Tuning a minibinder against an archaeal DUF2491 family protein

The starting design was an 85-residue helical minibinder that lay against a DUF2491 family protein from Archaea, mainly through its first helix, with support from its third. All structures and effects described here were computed rather than measured in experiments.

Target, possibly one domain of the protein: MDMGFFDRLFGKKSPATPEDMILANIQAIGLESFPDDEGAVWNVDTIYLDNGVYLVETSPVPHVGYERIRFHLSQPNVSGVMAADYWENGQWNGLFSS

Starting design: MTEKERAKELAHELFPMLLMVALIVLKGKEQPKEKREEGIRKARELIKEIEKAIEKFPDEEKKKYFRRILRSAKRNLKKLEEIDQ

A model of the two together, with the target as the first chain:
Amino acid sequence: MDMGFFDRLFGKKSPATPEDMILANIQAIGLESFPDDEGAVWNVDTIYLDNGVYLVETSPVPHVGYERIRFHLSQPNVSGVMAADYWENGQWNGLFSS
Amino acid sequence: MTEKERAKELAHELFPMLLMVALIVLKGKEQPKEKREEGIRKARELIKEIEKAIEKFPDEEKKKYFRRILRSAKRNLKKLEEIDQ
């Protein structure tokens, strides 16, 4: 079992990893976007690194109808968010890019 | 087009704009003033478009929900604006 950000926050002693920072980042984005709904705290399903970019697959916010959102991060913090895709009809579709 | 399909299209229009505003607010807390100001101008434009999109929903419960979400985004943007005053 991975030592997650919540485990570190609640007294675990491992240093923060890129995964921990990404988990916190996605939760902050969810809470900032949809603060009144516990479903706005998105689950991170998969993190993988592709040519220096973190690809972060998440469970969607229930009220907006997307099943999966994938973020593109150049670094683990919020400043690293460059783009996002949504999953539909068997493929990733552009949501935004910056 | 069914009511369900229309609501999906409207949510598809609305969600990326709400997400972009959230990212502006979160990124702006640690950005230099000039980048923060650019983000604030963009967020204000997005909020105008979000307001238009919300009013297109036929379902009053969805309008009420998204108006509440937008109110929160506006408050957080105001807090971001106050960093530089």
């Amino acid at each position: 079992m991975d030592m997650g950000f919540f485990d570190r926050l609640f007294g675990k002693k491992s240093p923060a990893t890129p995964e921990d920072m990404i988990l916190a980042n996605i939760q902050a984005i969810g809470l900032e976007s949809f603060p009144d709904d516990e479903g706005a705290v998105w689950n991170v399903d998969t993190i993988y690194l592709d040519n220096g970019v973190y690809l972060v697959e998440t469970s969607p916010v229930p009220h907006v109808g997307y099943e999966r959102i994938r973020f593109h991060l150049s670094q683990p913090n919020v400043s690293g968010v460059m783009a996002a895709d949504y999953w539909e009809n068997g493929q990733w579709n552009g949501l935004f890019s910056s | 087009m069914t009511e369900k399909e229309r609501a999906k299209e409207l949510a598809h229009e609305l969600f990326p704009m709400l997400l972009m505003v959230a990212l502006i607010v979160l990124k702006g807390k640690e950005q230099p003033k000039e980048k923060r100001e650019e983000g604030i101008r963009k967020a204000r434009e997005l909020i105008k478009e979000i307001e238009k999109a919300i009013e297109k929903f036929p379902d009053e419960e969805k309008k009420k929900y998204f108006r509440r979400i937008l109110r929160s985004a506006k408050r957080n943007l105001k807090k971001l604006e106050e960093i530089d005053q």

On binder helix 1, F15, L19 and L23 covered a hydrophobic surface that included target I29, F34, W42, L95 and F96. At one end, binder K8 and H12 met target E88 and Y66, and at the other, binder L26 and K27 reached target V78. Helix 3 lay alongside target E32, F34, P35 and H63. Below, residues belong to the binder unless labelled as the target's.

1. K8R, F15T and I69R ranked higher than the start and became the running best. T15 gave up the ring's contacts with target W42, I69 and L95 but hydrogen-bonded to the backbone of target V64. R8 lost the salt bridge to target E88, and R69 kept target P35 while leaving target F34. With so much contact lost, the gain had no clear structural explanation.

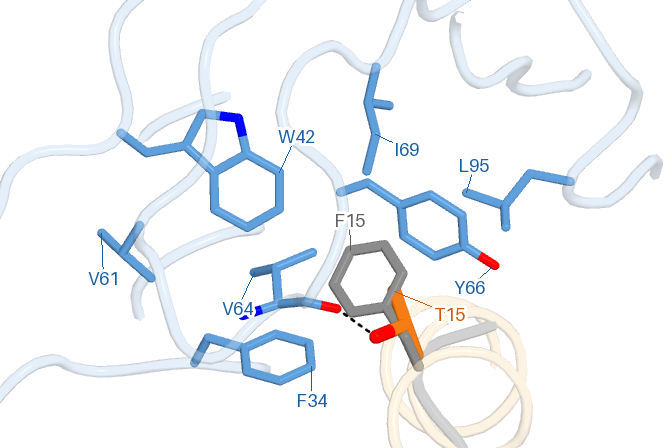
F15T near target F34, W42, V64 and Y66, with the old side chain gray, the new one orange and target residues blue. These views use one predicted model apiece and draw its polar contacts as dashes; the discussion ignores those that don't recur across predictions.

2. L19F, M20E and I50Q weakened the modelled interaction. F19 spread across more of the target's hydrophobic surface, but E20 lost methionine's contact with target F96, and T15 lost its hydrogen bond. Position 50, on helix 2, stayed off the interface. A charge beside nonpolar surface may have outweighed the added packing.

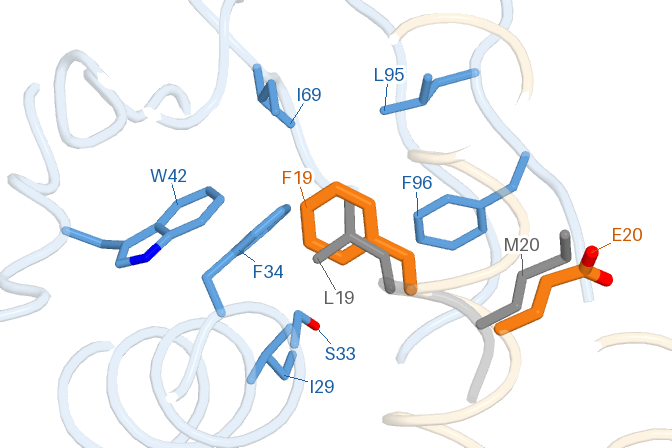
L19F and M20E with target F34, W42, L95 and F96.

3. L26F, Y65E and R69I were strongly disfavored by the calculation. F26 touched the same target residues as leucine, E65 still met target H63, and binder I69 moved from target P35 to target F34 and H63. Meanwhile, A22 lost target E32 and S33, suggesting that the bulkier ring nudged helix 1 away.

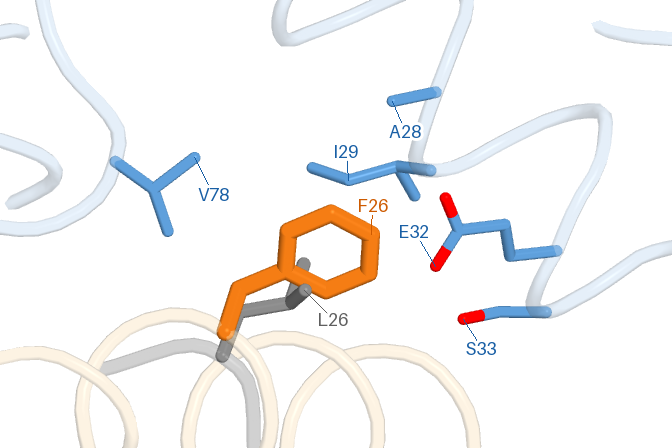
L26F beside target A28, I29, E32 and V78.

4. T15L, A22Q and R69E ranked far lower, and the binder could not be placed reliably. Possible causes included losing the T15 hydroxyl, crowding the spot where A22 met target E32 and S33, and reversing a charge near an acidic target loop.

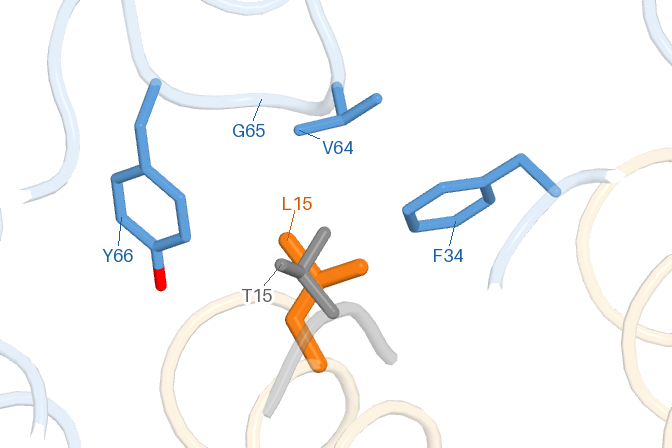
T15L with target F34, V64, G65 and Y66.

5. L19S, M20K and V25H were expected to reduce affinity sharply. No dependable binding arrangement emerged. L19 and M20 had both covered target F96, while V25 had rested on target E32, so the polar replacements probably stripped away useful nonpolar contact.

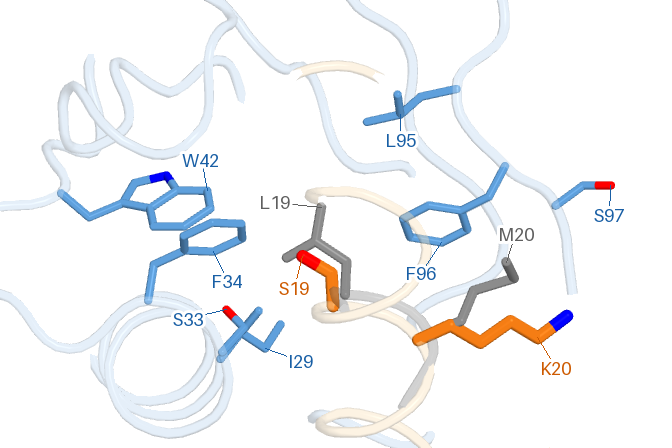
L19S and M20K, laid onto the earlier design's pose, near target W42, L95 and F96.

6. With H12Y, A22K and R68H, the modelled interaction became much weaker and its geometry uncertain. H12 had leaned on target Y66, and R68 had formed a salt bridge with target D37, which a mostly neutral histidine would struggle to keep. Lysine may also have been too long for the space around A22.

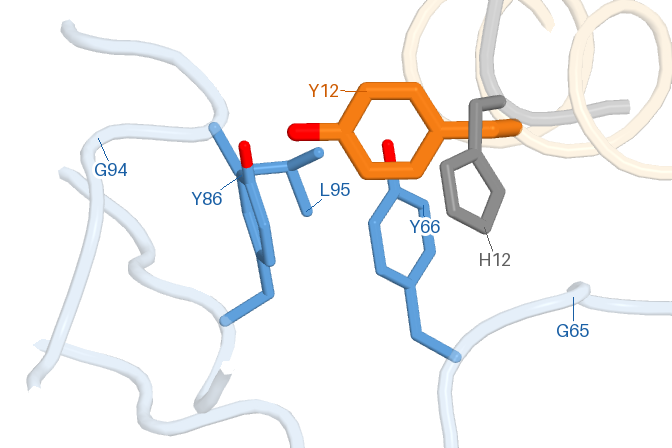
H12Y, superimposed on the earlier design's pose, near target Y66 and Y86.

7. H12N, A22K and V25A also ranked far below the running best, with no trustworthy placement. A25 offered less surface to target E32 than valine had. The recurrence of A22K made it a suspect, although both designs also replaced H12.

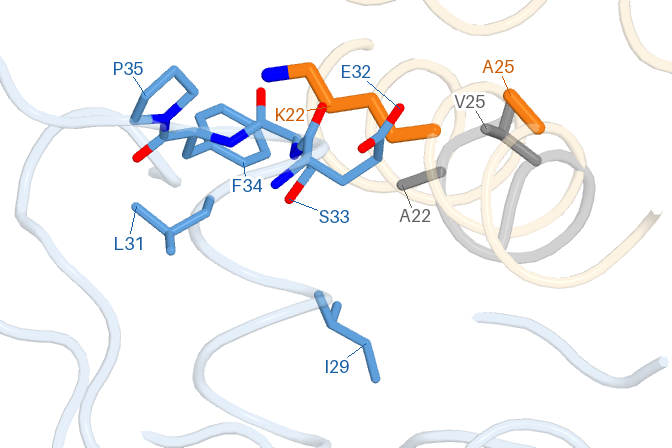
A22K and V25A, overlaid on the earlier design's pose, beside target I29, E32 and S33.

8. The calculation heavily disfavored L23Y, L26S and K27R, leaving the complex poorly defined. The two leucines had covered target I29, V78, V81 and F96 between them, and K27 had hydrogen-bonded to the backbone of target V81. Enlarging one leucine while making the other small and polar plausibly spoiled this fit.

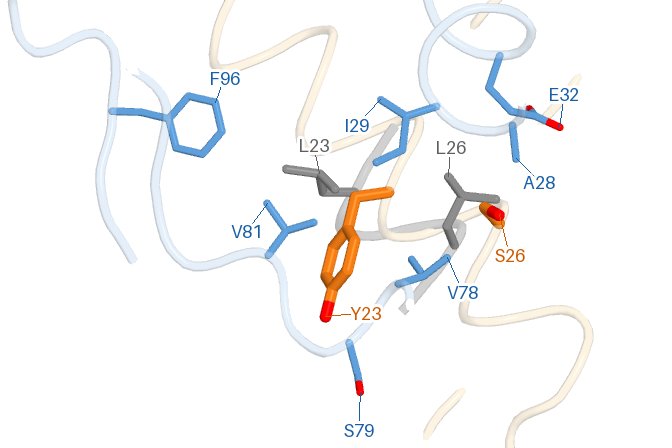
L23Y and L26S with target I29, V78, V81 and F96.

9. A22K, Y65E and R69V ranked lower. K22 found hydrogen bonds to the backbone of target A28 and I29, but L26 lost its packing and N76 its hydrogen bond with target E32. V69 only grazed target F34, and E65 sat near target D36, where repulsion between the acids may have added to the cost.

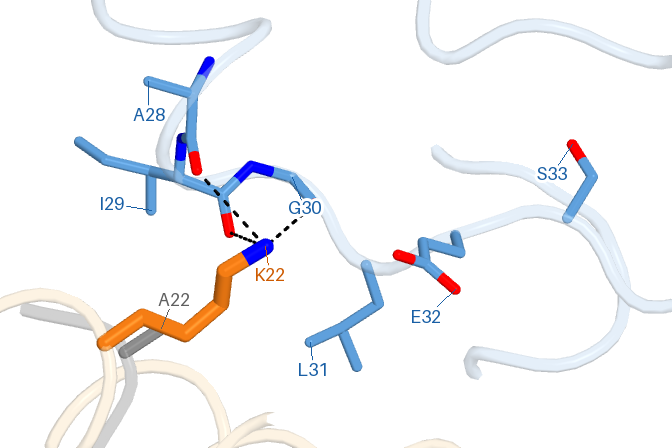
A22K beside target A28, I29, E32 and S33.

10. T15F, K27Q and R69L were expected to reduce affinity. F15 kept threonine's neighbors but lost its hydrogen bond, without regaining the original reach to target W42. Q27 bonded to the backbone of target V78 instead of V81, and L69 traded target P35 for F34. Extra hydrophobic bulk apparently bought little here.

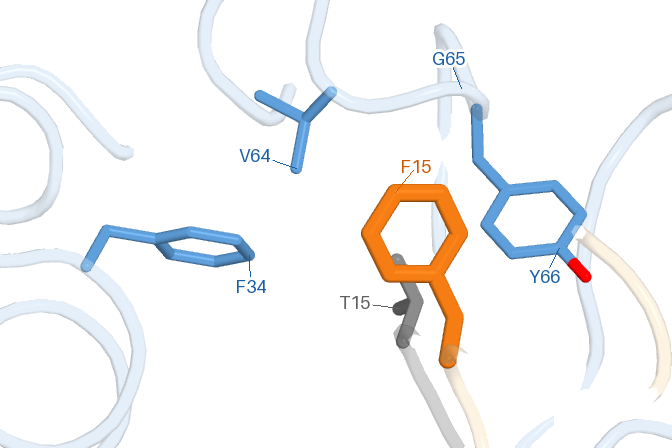
T15F among target F34, V64, G65 and Y66.

11. L23A, L26T and F66Y made the modelled interaction far weaker, and no convincing pose was found. F66 had only brushed the target, so shrinking both leucines beside target I29 seemed the likelier cause.

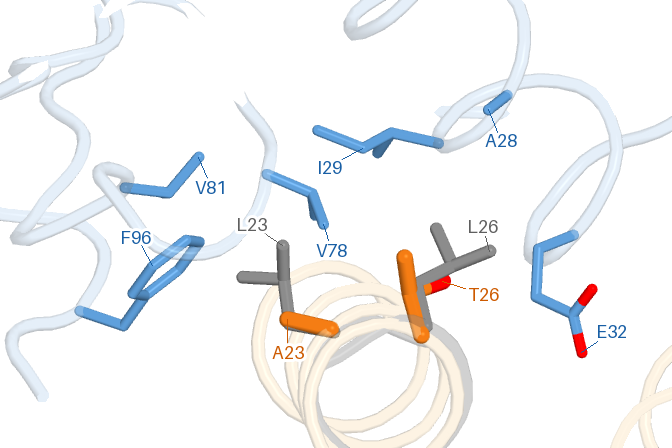
L26T and L23A, laid onto the earlier design's pose, with target I29, V78, V81 and F96.

12. H12I, T15R and K27M ranked much lower, with the binding mode unresolved. Arginine may have fitted poorly where T15 had nestled among target F34, V64 and Y66. Methionine also lacked the amino group that lysine could offer to the target backbone.

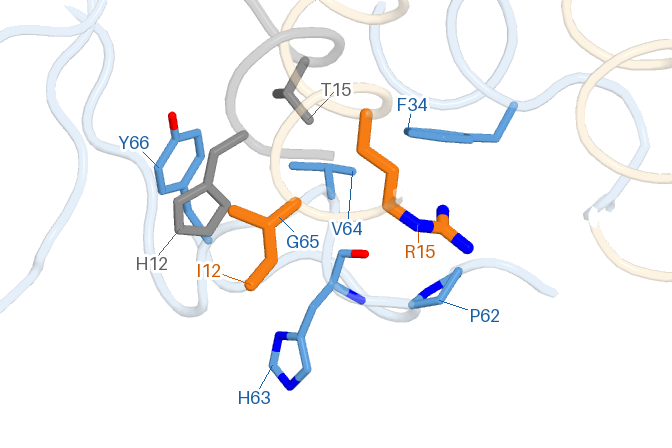
T15R and H12I near target F34, V64 and Y66.

13. A11K, P16A and L19F were favored by the calculation and carried forward as the running best. Where leucine had met target W42 and F96, F19 also reached target I29, S33, F34, I69, F71 and L95. Unlike alanine, K11 bonded to the backbone of target G65 and lay against target Y66. H12 gained a hydrogen bond to target Y86, and T15 switched its bond to target Y66. A16 kept the contact with target L95, and removing proline may have steadied the helix. F19 had made the same contacts in design 2, so the accompanying replacements evidently mattered.

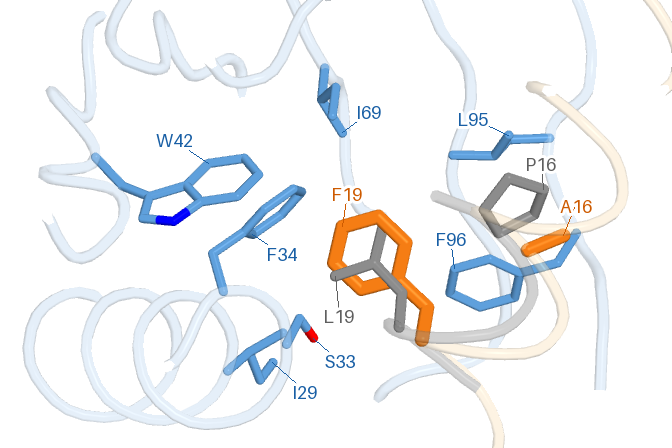
L19F and P16A against target F34, W42, L95 and F96.

14. H12K, T15Y and L26F ranked far below the new running best. K12 added a salt bridge to target E88, Y15 bonded to the backbone of target H63, and F26 kept leucine's partners. However, K11 lost its hold on target G65 and Y66, and F19 lost target I29. The larger rings may have shifted helix 1.

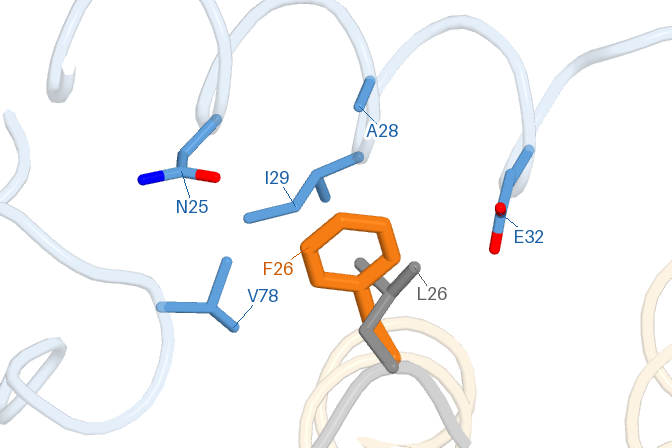
L26F with target N25, A28, I29, E32 and V78.

15. T15W, A22N and K27H were expected to reduce affinity greatly. W15 packed broadly, reaching target I69 and L95, but F19 lost those same partners, suggesting that the rings competed for space. N22 lost target S33, and H27 only skimmed target V78 and S79.

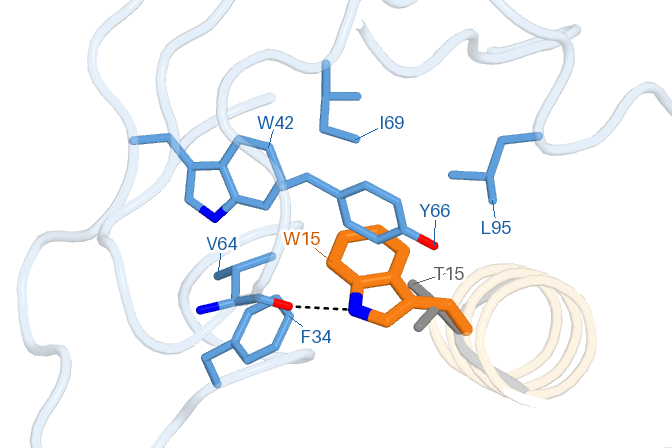
T15W among target F34, W42, Y66, I69 and L95.

16. F19M, K27L and N76D left the ranking essentially level, and the running best was retained. M19 kept only target F71 and F96, L27 still lay on target V78 and S79, and D76 traded a hydrogen bond with target E32 for an encounter between like charges. The contacts did not explain why this cost so little.

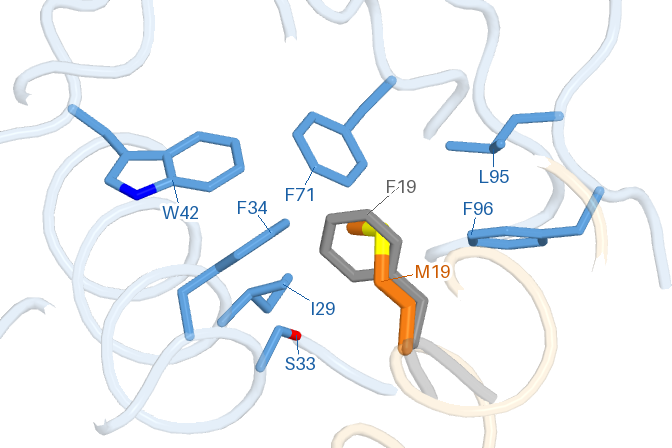
F19M with target W42, F71, L95 and F96.

17. L18Q, F19P and K27T greatly weakened the modelled interaction. Q18 gained contacts with target F34 and Y66, and T27 kept lysine's neighbors, but P19 scarcely reached the hydrophobic surface. K11 lost its bond to target G65 and H12 lost target Y66, consistent with proline distorting the helix.

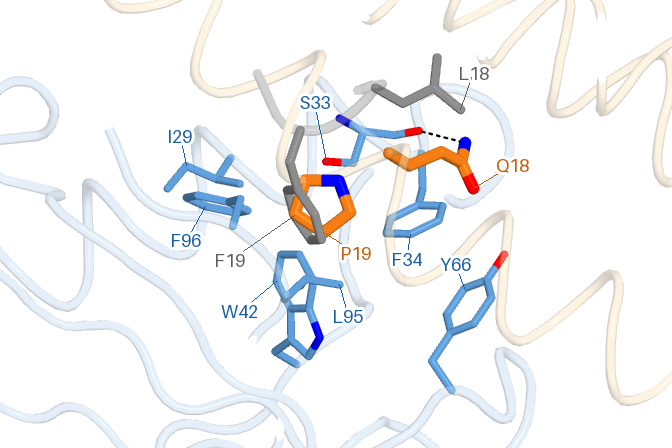
F19P and L18Q near target F34, W42, Y66 and F96.

The overall best was design 13, which carried K8R, A11K, F15T, P16A, L19F and I69R. It ranked far higher than the start, and its interface was predicted with confidence.

Final design: MTEKERARELKHELTAMLFMVALIVLKGKEQPKEKREEGIRKARELIKEIEKAIEKFPDEEKKKYFRRRLRSAKRNLKKLEEIDQ

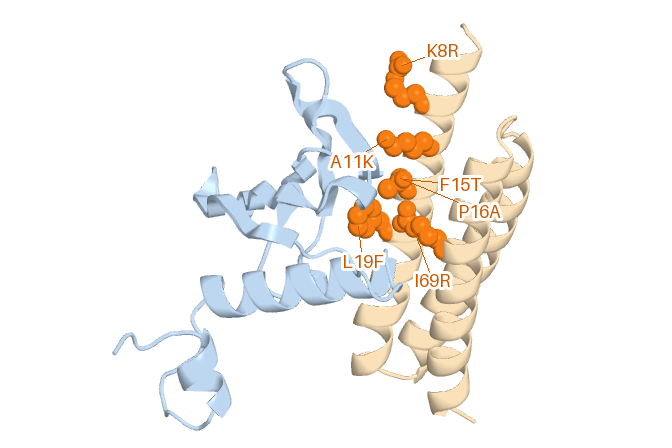
The final complex, with the target pale blue, the binder pale orange and side chains that differ from the start as orange spheres.

Because replacements always came in groups, the preference at any one position remained an inference. The predictions favored a helix with a hydrophobic center: phenylalanine at 19 over target W42, F71 and F96, with methionine tolerated in one combination, and leucines at 23 and 26 beside target I29. Small neighbors, threonine at 15 and alanine at 22, accompanied that center.

Around it, the predictions favored polar side chains, with K11 and H12 engaging target G65, Y66 and Y86, and R68 and R69 meeting the target's S33 to D36 stretch. They disfavored designs with larger residues at 15 or 22, a ring or a small residue at 23 or 26, serine or proline at 19, charge at 20, or glutamate at 65 or 69 near the target's acidic loop.